Minibinder design against a Haloferacales dual specificity phosphatase

The target is a dual specificity protein phosphatase family protein from Haloferacales, possibly a single domain of it.

Target sequence: MTPIRDELYVGDIQHAARHENYERAGIDTVLSLAHADPDRPYPESVRVERVPLLDGPQNDLADTRHAVETLRDRLTAGETVFVHCSAGASRSVGVAAAGLALREGTETTVRDALDEIADRHPQSHPHPAIVDHVERAVADLRSE

Starting binder: NISLKDFLKMSEKEQKKFLKEFAKERLKKNYGIEPDEELDKELDEVLDDVIESAKDYPDYGFEENLFDLIIYNIRKYREKQ

Computed backbone of the complex, before any changes:
């Protein structure tokens, strides 16, 4: 599980199955972008948000936007959030980058946030379709 | 441990056989679900869509993403029933 900021972590579904990860990081909310469940249930003390996505072009933009909006809302509430998908390389990275961009204000691009995440998270390999959708989601949410 | 490249080298018949075995094994391991005739039929109904969608996936994390894709397609099939 990779710390991107004090309040934001990314990882894979195996990290999500380890209760010690939640305790060590003080995770308030887990945002799952996987269709599969982890090998063990999430801790009872953790808020679970589920927005299942696929790692490819098949997602509805509305679902990707919902994932980004959910992350923004939890971070704005002052929560520490763990965002995971199955491989921890694409969906979680893209949504985390969008959440960071929204917190930094209108000057920070999703690309800037992706670069920050890639520096800390060498597994980062976001699919171009995921990047496109999170960029659109950020643009939409900024125009509200 | 299969990559997208290894999967694409299979014939369609081999791909379907692999996907059925892969799905059943993962469902048993992860959820304790014993395969039955109903699951077998459901897999038969969705495997063409799974194969088509899998071509867009990257090599890294392919097995994990493949399982997600199977779960997605089974859920969509069940919603239409």
């Amino acid at each position: 599980m990779t710390p991107i900021r004090d309040e934001l972590y990314v990882g894979d579904i195996q990290h999500a199955a380890r209760h010690e990860n939640y305790e060590r990081a003080g995770i308030d909310t887990v945002l799952s972008l996987a269709h599969a469940d982890p090998d063990r249930p999430y801790p009872e003390s953790v808020r679970v948000e589920r927005v299942p996505l696929l790692d490819g072009p098949q997602n509805d933009l509305a679902d990707t936007r919902h994932a980004v909006e959910t992350l923004r809302d939890r971070l704005t509430a002052g929560e520490t959030v763990f965002v995971h998908c199955s491989a921890g390389a694409s969906r979680s990275v893209g949504v985390a980058a969008a959440g960071l961009a929204l917190r930094e204000g209108t000057e920070t691009t999703v690309r800037d946030a992706l670069d920050e995440i890639a520096d800390r998270h060498p597994q980062s390999h976001p699919h171009p379709a995921i990047v496109d959708h999170v960029e659109r989601a950020v643009a939409d949410l900024r125009s509200e | 441990n299969i990559s997208l490249k290894d999967f694409l080298k299979m014939s369609e018949k081999e791909q379907k056989k692999f996907l059925k075995e892969f799905a059943k094994e993962r469902l048993k391991k992860n959820y304790g679900i014993e395969p039955d005739e109903e699951l077998d039929k459901e897999l038969d109904e969705v495997l063409d869509d799974v194969i088509e969608s899998a071509k867009d996936y990257p090599d890294y994390g392919f097995e994990e993403n493949l399982f997600d894709l199977i779960i997605y397609n089974i859920r969509k099939y069940r919603e239409k029933q």

All structures and binding changes here come from a computational model that scores predicted interfaces, and none is measured.

The first design swaps Ile71→Gly/Arg75→Gln in binder helix 4 and is far inferior by the score to the starting binder, the initial baseline. Ile71 originally rests against target His35, and Arg75 hydrogen bonds to that residue's backbone. The variant cannot be placed reliably on the target. Lost contacts and glycine's tendency to loosen helices may both contribute.

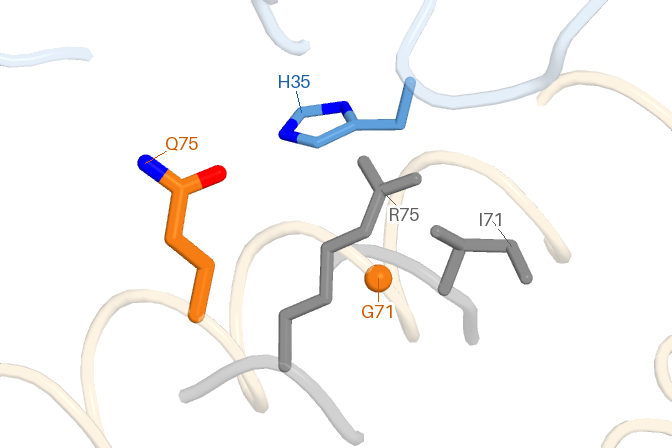
Ile71→Gly/Arg75→Gln near target His35, with old side chains in gray, new in orange and target residues in blue. These views use one predicted model apiece and draw its polar contacts as dashes; the text goes by what most predictions agree on, which may be fewer bonds.

Glu64→Met, also in helix 4, leaves predicted binding about level with the baseline. Methionine keeps glutamate's contact with target Ser86 and reaches target Ala87, while binder Pro58 gains contact with target Asp55. The extra packing brings no clear benefit, and the swap is not kept.

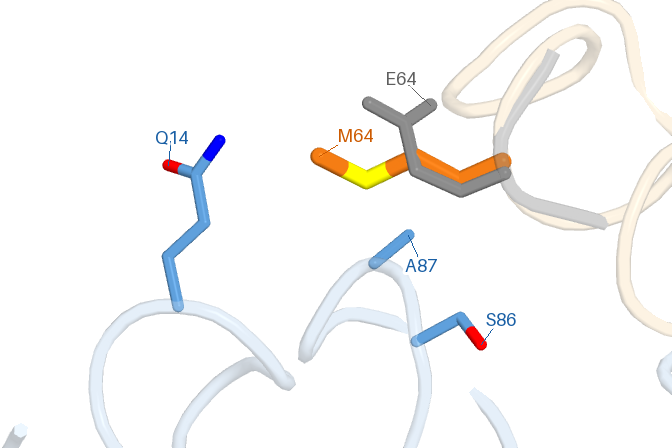
Glu64→Met beside target Gln14, Ser86 and Ala87.

With Leu69→Thr in helix 4, the design is comparable by the score, so the baseline stays. Leucine lies against target Leu54, which the shorter threonine only grazes. This hydrophobic contact appears to be dispensable.

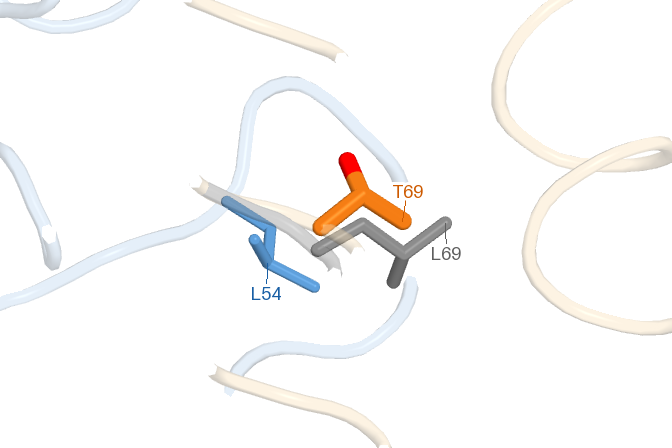
Leu69→Thr next to target Leu54.

The helix 4 pair Glu64→Gln/Tyr72→Leu makes little difference to predicted binding and is set aside. Glutamine still touches target Ser86, and leucine takes over tyrosine's packing against target His35 and Leu54. Neither the charge at 64 nor the ring at 72 seems essential here.

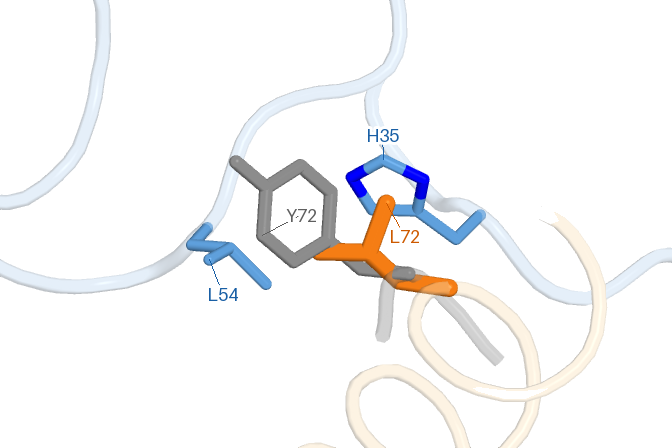
Tyr72→Leu with target His35 and Leu54.

Glu64→Leu gives an equivalent predicted binder and is not adopted. Leucine meets target Ser86 as glutamate does. With acidic, amide and hydrophobic side chains faring alike, this position looks permissive.

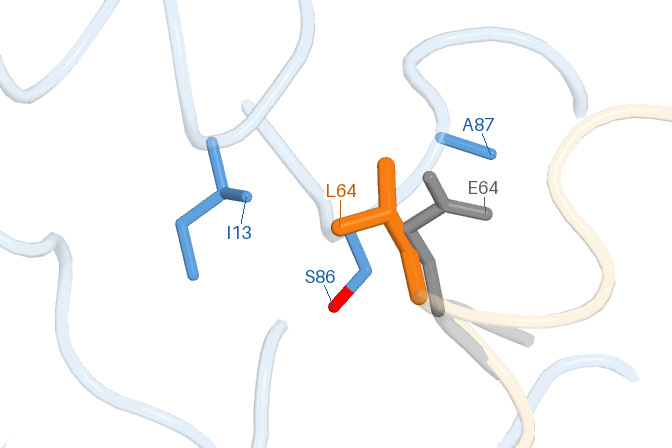
Glu64→Leu among target Ile13, Ser86 and Ala87.

After Phe67→Leu in helix 4, the modelled interface holds steady and the baseline is retained. Both side chains lean on target Ala36, whose small methyl group is probably covered well enough by either.

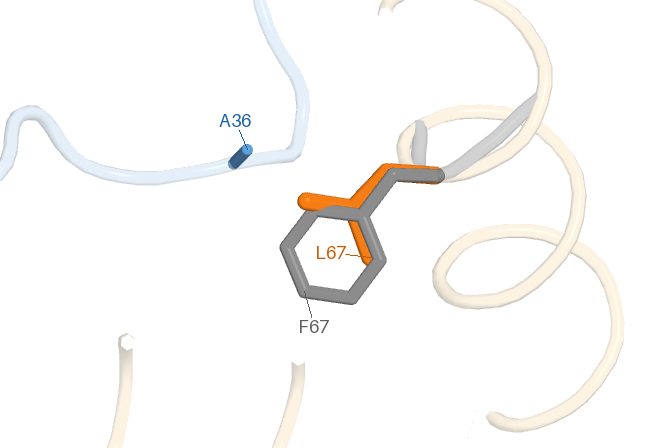
Phe67→Leu beside target Ala36.

Tyr60→Phe, in the loop before helix 4, yields a better predicted binder and becomes the baseline. Tyrosine sits against target Ala89 and His125; without its hydroxyl, the ring keeps Ala89 and trades His125 for target Gln123. Binder Asn30 and Pro58 also pick up contacts with target Asp39 and Asp55, respectively. The less polar ring may settle more easily, with no hydroxyl to pull out of water.

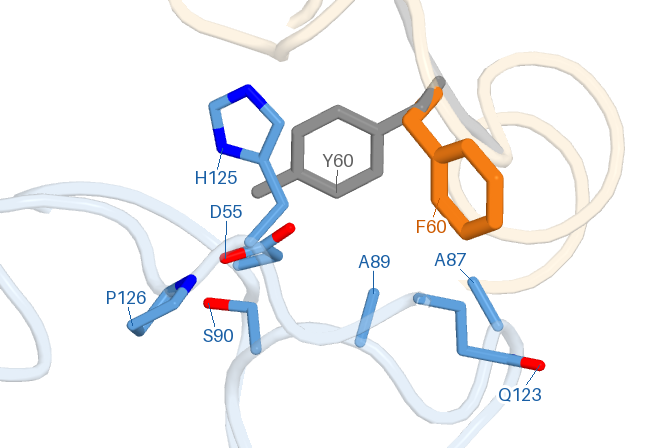
Tyr60→Phe with nearby target residues, including Ala89, Gln123 and His125.

The modelled interface deteriorates with Tyr31→Asn in helix 2. Tyrosine lies against target Asp37 and hydrogen bonds to its backbone, whereas asparagine hardly reaches it. An amide can form hydrogen bonds too, but this one is probably too short for the gap. Tyr31 stays.

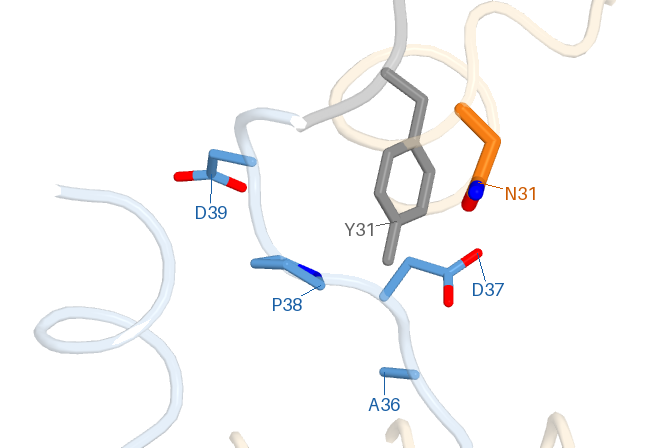
Tyr31→Asn opposite target Ala36, Asp37, Pro38 and Asp39.

Asp68→Ala/Ile71→Phe, both in helix 4, makes a far poorer predicted binder and is dropped. In the baseline, Asp68 touches target Ala34 and His35, hydrogen bonds to the backbone of target His35 and Ala36 and to target Ser86, and forms a salt bridge with target Arg91. Binder Ile71 covers His35 and Ala36. The variant has no dependable bound arrangement. Alanine cannot supply those polar bonds and phenylalanine may crowd the target loop, but their effects are not separated.

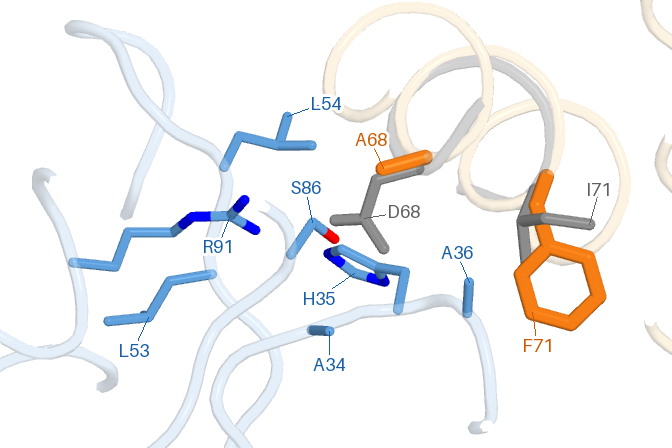
Asp68→Ala/Ile71→Phe laid onto the earlier design's pose, near target Ala34, His35, Ala36, Ser86 and Arg91.

Asp56→Phe in helix 3 is roughly even with the baseline by the score and is not carried forward. The position's backbone hydrogen bond to target His127 survives, and the ring adds packing on target Pro57. Binder Asn30 and Pro58 lose their target contacts, which may offset that addition.

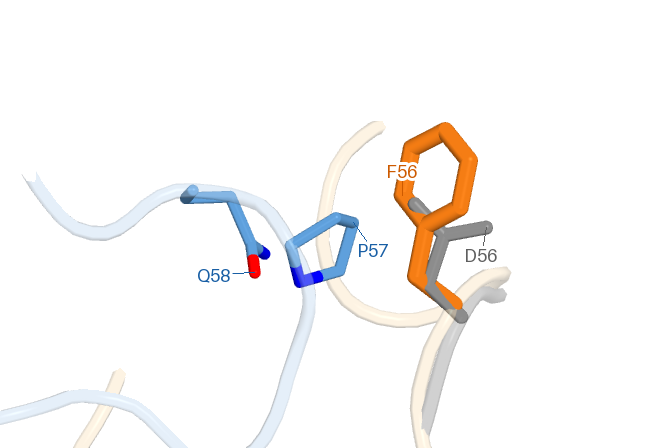
Asp56→Phe beside target Pro57 and Gln58.

The design with Asn30→His/Ser53→Gly, in helices 2 and 3, is inferior by the score and is discarded. His30 turns a packing contact with target Asp39 into a hydrogen bond, and Gly53 bonds through its backbone to target Gln58, which serine only brushes. However, binder Pro58 parts from target Asp55, and binder Phe60 from target Gln123. Those losses, or a helix loosened by glycine, could outweigh the new bonds.

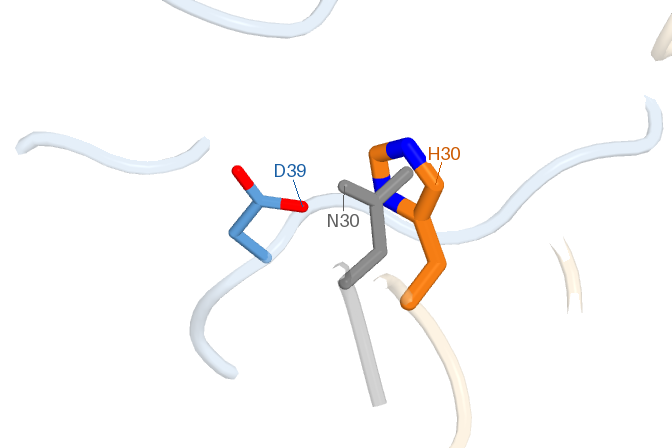
Asn30→His next to target Asp39.

With Pro58→Asn/Tyr72→His, the modelled interface improves greatly, and both swaps join Phe60 in the baseline. In the binder loop, proline's packing on target Asp55 gives way to a hydrogen bond from asparagine to the backbone of target His125. In helix 4, histidine keeps tyrosine's contacts with target His35 and Leu54. Binder Ser53 gains a backbone hydrogen bond to target Gln58, and binder Phe60 and Glu64 reach target His125 and Ala87, while binder Asn30 and Leu69 lose contacts. A hydrogen bond donor in a freer loop and a smaller ring at 72 may seat the binder better, but neither swap can be credited alone.

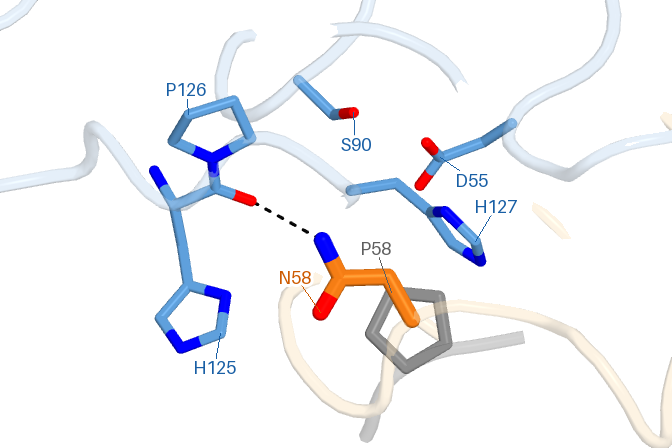
Pro58→Asn among target Asp55, Ser90, His125, Pro126 and His127.

Asp68→Asn is far inferior to this baseline by the score and is rejected. Aspartate ties together target His35, Ala36, Ser86 and Arg91, whereas the asparagine variant finds no reliable placement. The two are nearly the same size, so the carboxylate is probably what matters: it accepts hydrogen bonds at both oxygens and complements the arginine's charge.

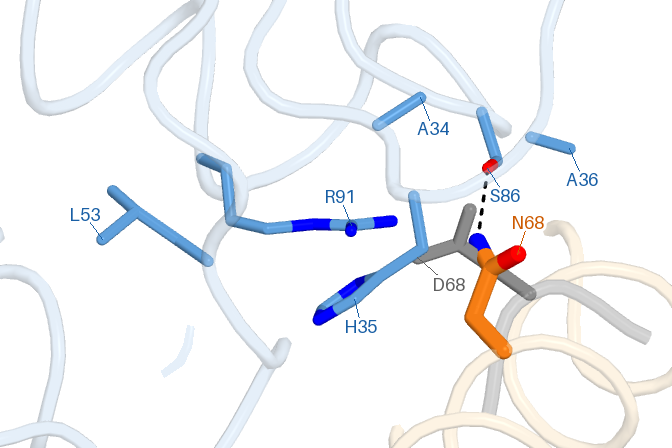
Asp68→Asn with target Ala34, His35, Ala36, Leu53, Ser86 and Arg91.

Tyr31→Glu/Phe60→Pro produces a much poorer predicted binder, and neither swap is kept. Glutamate gives up tyrosine's hydrogen bond to the backbone of target Asp37 and brings a negative charge close to that acid. Proline still touches target His125, as phenylalanine does, but binder Arg75 loses the salt bridge it makes with Asp37 in the baseline. Repulsion is a plausible cause, although proline may also strain the binder loop.

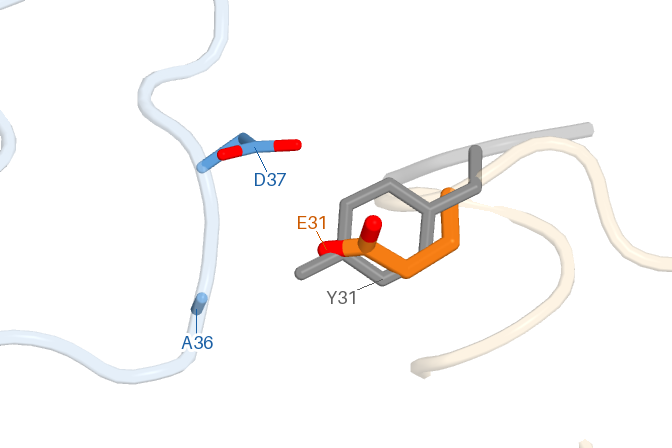
Tyr31→Glu near target Ala36 and Asp37, with the old binder laid onto the new pose.

Under His72→Asn/Arg75→Ala the modelled interface deteriorates sharply, so the baseline stands. Asparagine preserves the packing against target His35 and Leu54. Alanine makes no lasting contact, forfeiting arginine's hydrogen bond to the His35 backbone and its salt bridge with target Asp37. This points toward position 75, though the pair does not isolate it.

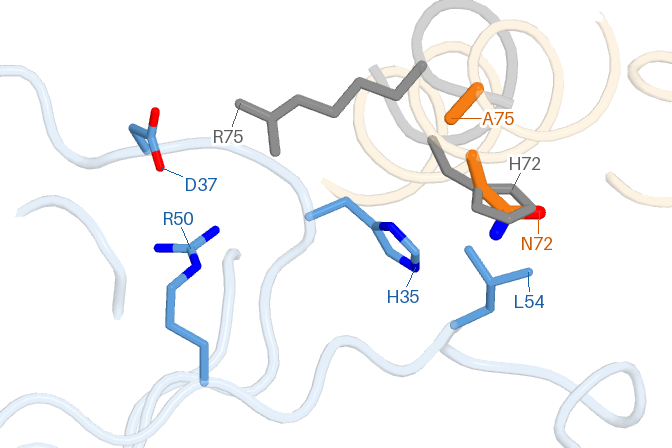
His72→Asn/Arg75→Ala with target His35, Asp37, Arg50 and Leu54.

Asp56→Trp is a far poorer predicted binder and is left behind. Aspartate rests on target Pro57 and bonds through its backbone to target His127; with tryptophan, the binder's position becomes uncertain. Phenylalanine is tolerated here on an earlier baseline, so the larger ring or the changed surroundings may be responsible. The contacts do not settle which.

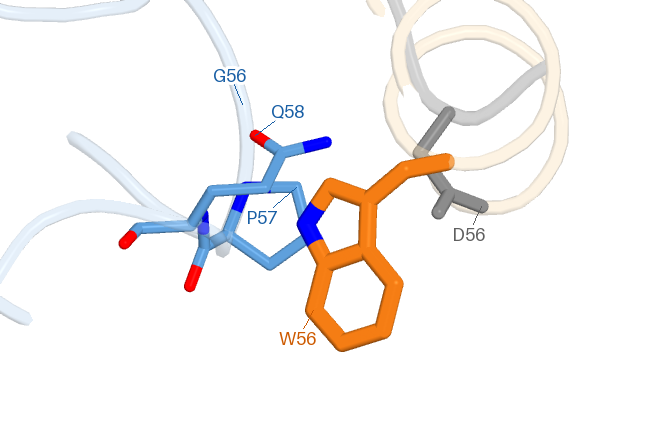
Asp56→Trp laid onto the earlier design's pose, beside target Gly56, Pro57 and Gln58.

On its own, Arg75→Gln is greatly inferior by the score, and arginine stays. Glutamine just skims target His35, losing both the hydrogen bond to its backbone and the salt bridge to target Asp37. New packing elsewhere, including binder Leu69 on target Leu54, does not compensate. A shorter, neutral donor apparently cannot replace arginine's reach and charge.

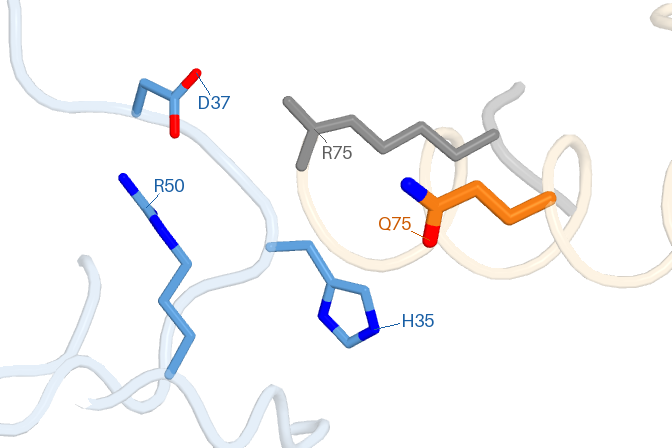
Arg75→Gln near target His35, Asp37 and Arg50.

Combining Tyr57→Gln/Asp68→His gives a much poorer predicted binder, which is not retained. In the baseline, the binder loop's Tyr57 lies over target Asp55 and Gly56, and Asp68 holds its polar network. No trustworthy complex emerges for the variant. Histidine is bulkier than aspartate and lacks its negative charge, which could suffice, so the effect of Gln57 remains unknown.

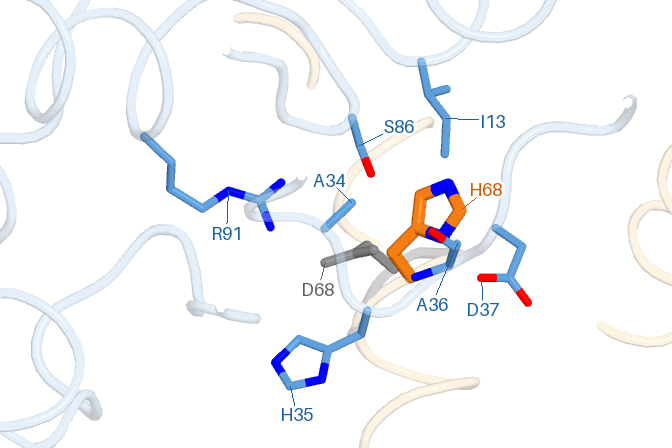
Asp68→His laid onto the earlier design's pose, among target residues including His35, Ala36, Ser86 and Arg91.

With Arg75→Leu, the modelled interface deteriorates severely and the baseline is unchanged. Leucine has no persistent target contact and cannot reproduce arginine's bonds to target His35 and Asp37. Although it suits a helix, it presumably offers little to this polar patch.

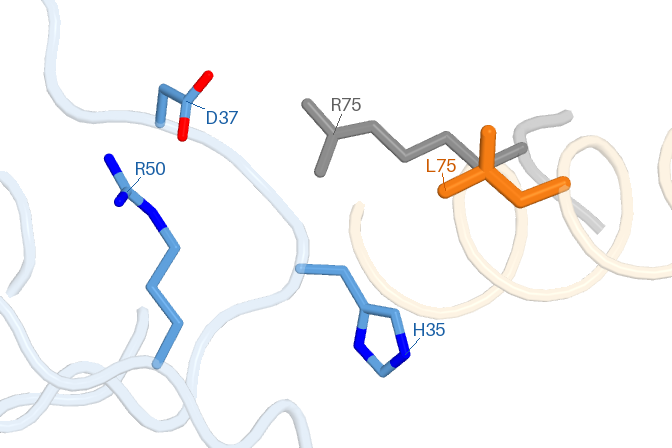
Arg75→Leu with target His35, Asp37 and Arg50.

The best design overall carries Pro58→Asn/Tyr60→Phe/Tyr72→His. It is a far better predicted binder than the start, and its interface is modelled with confidence.

Final binder: NISLKDFLKMSEKEQKKFLKEFAKERLKKNYGIEPDEELDKELDEVLDDVIESAKDYNDFGFEENLFDLIIHNIRKYREKQ

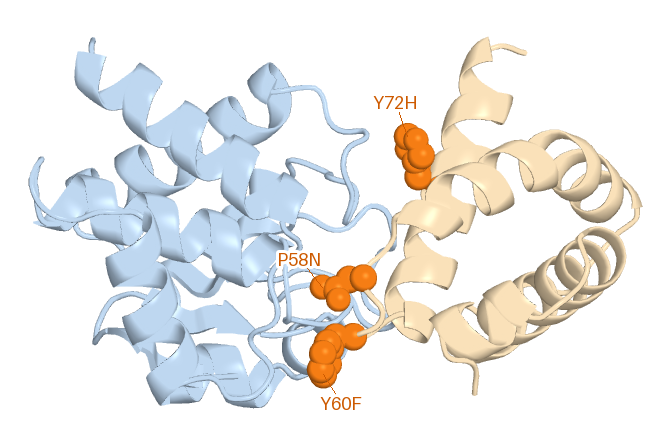
The final complex, with the target in pale blue, the binder in pale orange and the Pro58→Asn/Tyr60→Phe/Tyr72→His side chains as orange spheres.

The predictions favor a binder anchored by polar bonds to the target's His35 to Asp37 loop. Binder position 68 calls for aspartate, which links that loop's backbone to target Ser86 and Arg91. Position 75 calls for arginine, reaching the His35 backbone and the Asp37 charge, and position 31 does best with tyrosine, long enough to bond to the Asp37 backbone. Near target His125, the predictions prefer phenylalanine to tyrosine at binder position 60, and they favor Asn58 in combination with His72, which lies against target His35 and Leu54.

Binder positions 64, 67 and 69 accept the replacements tried without clear gain. The predictions argue against neutralizing Asp68 or Arg75, shortening Tyr31 and placing tryptophan at 56. On the weaker evidence of paired swaps, they also discourage an acid beside target Asp37 and glycine in the binder's contacting helices.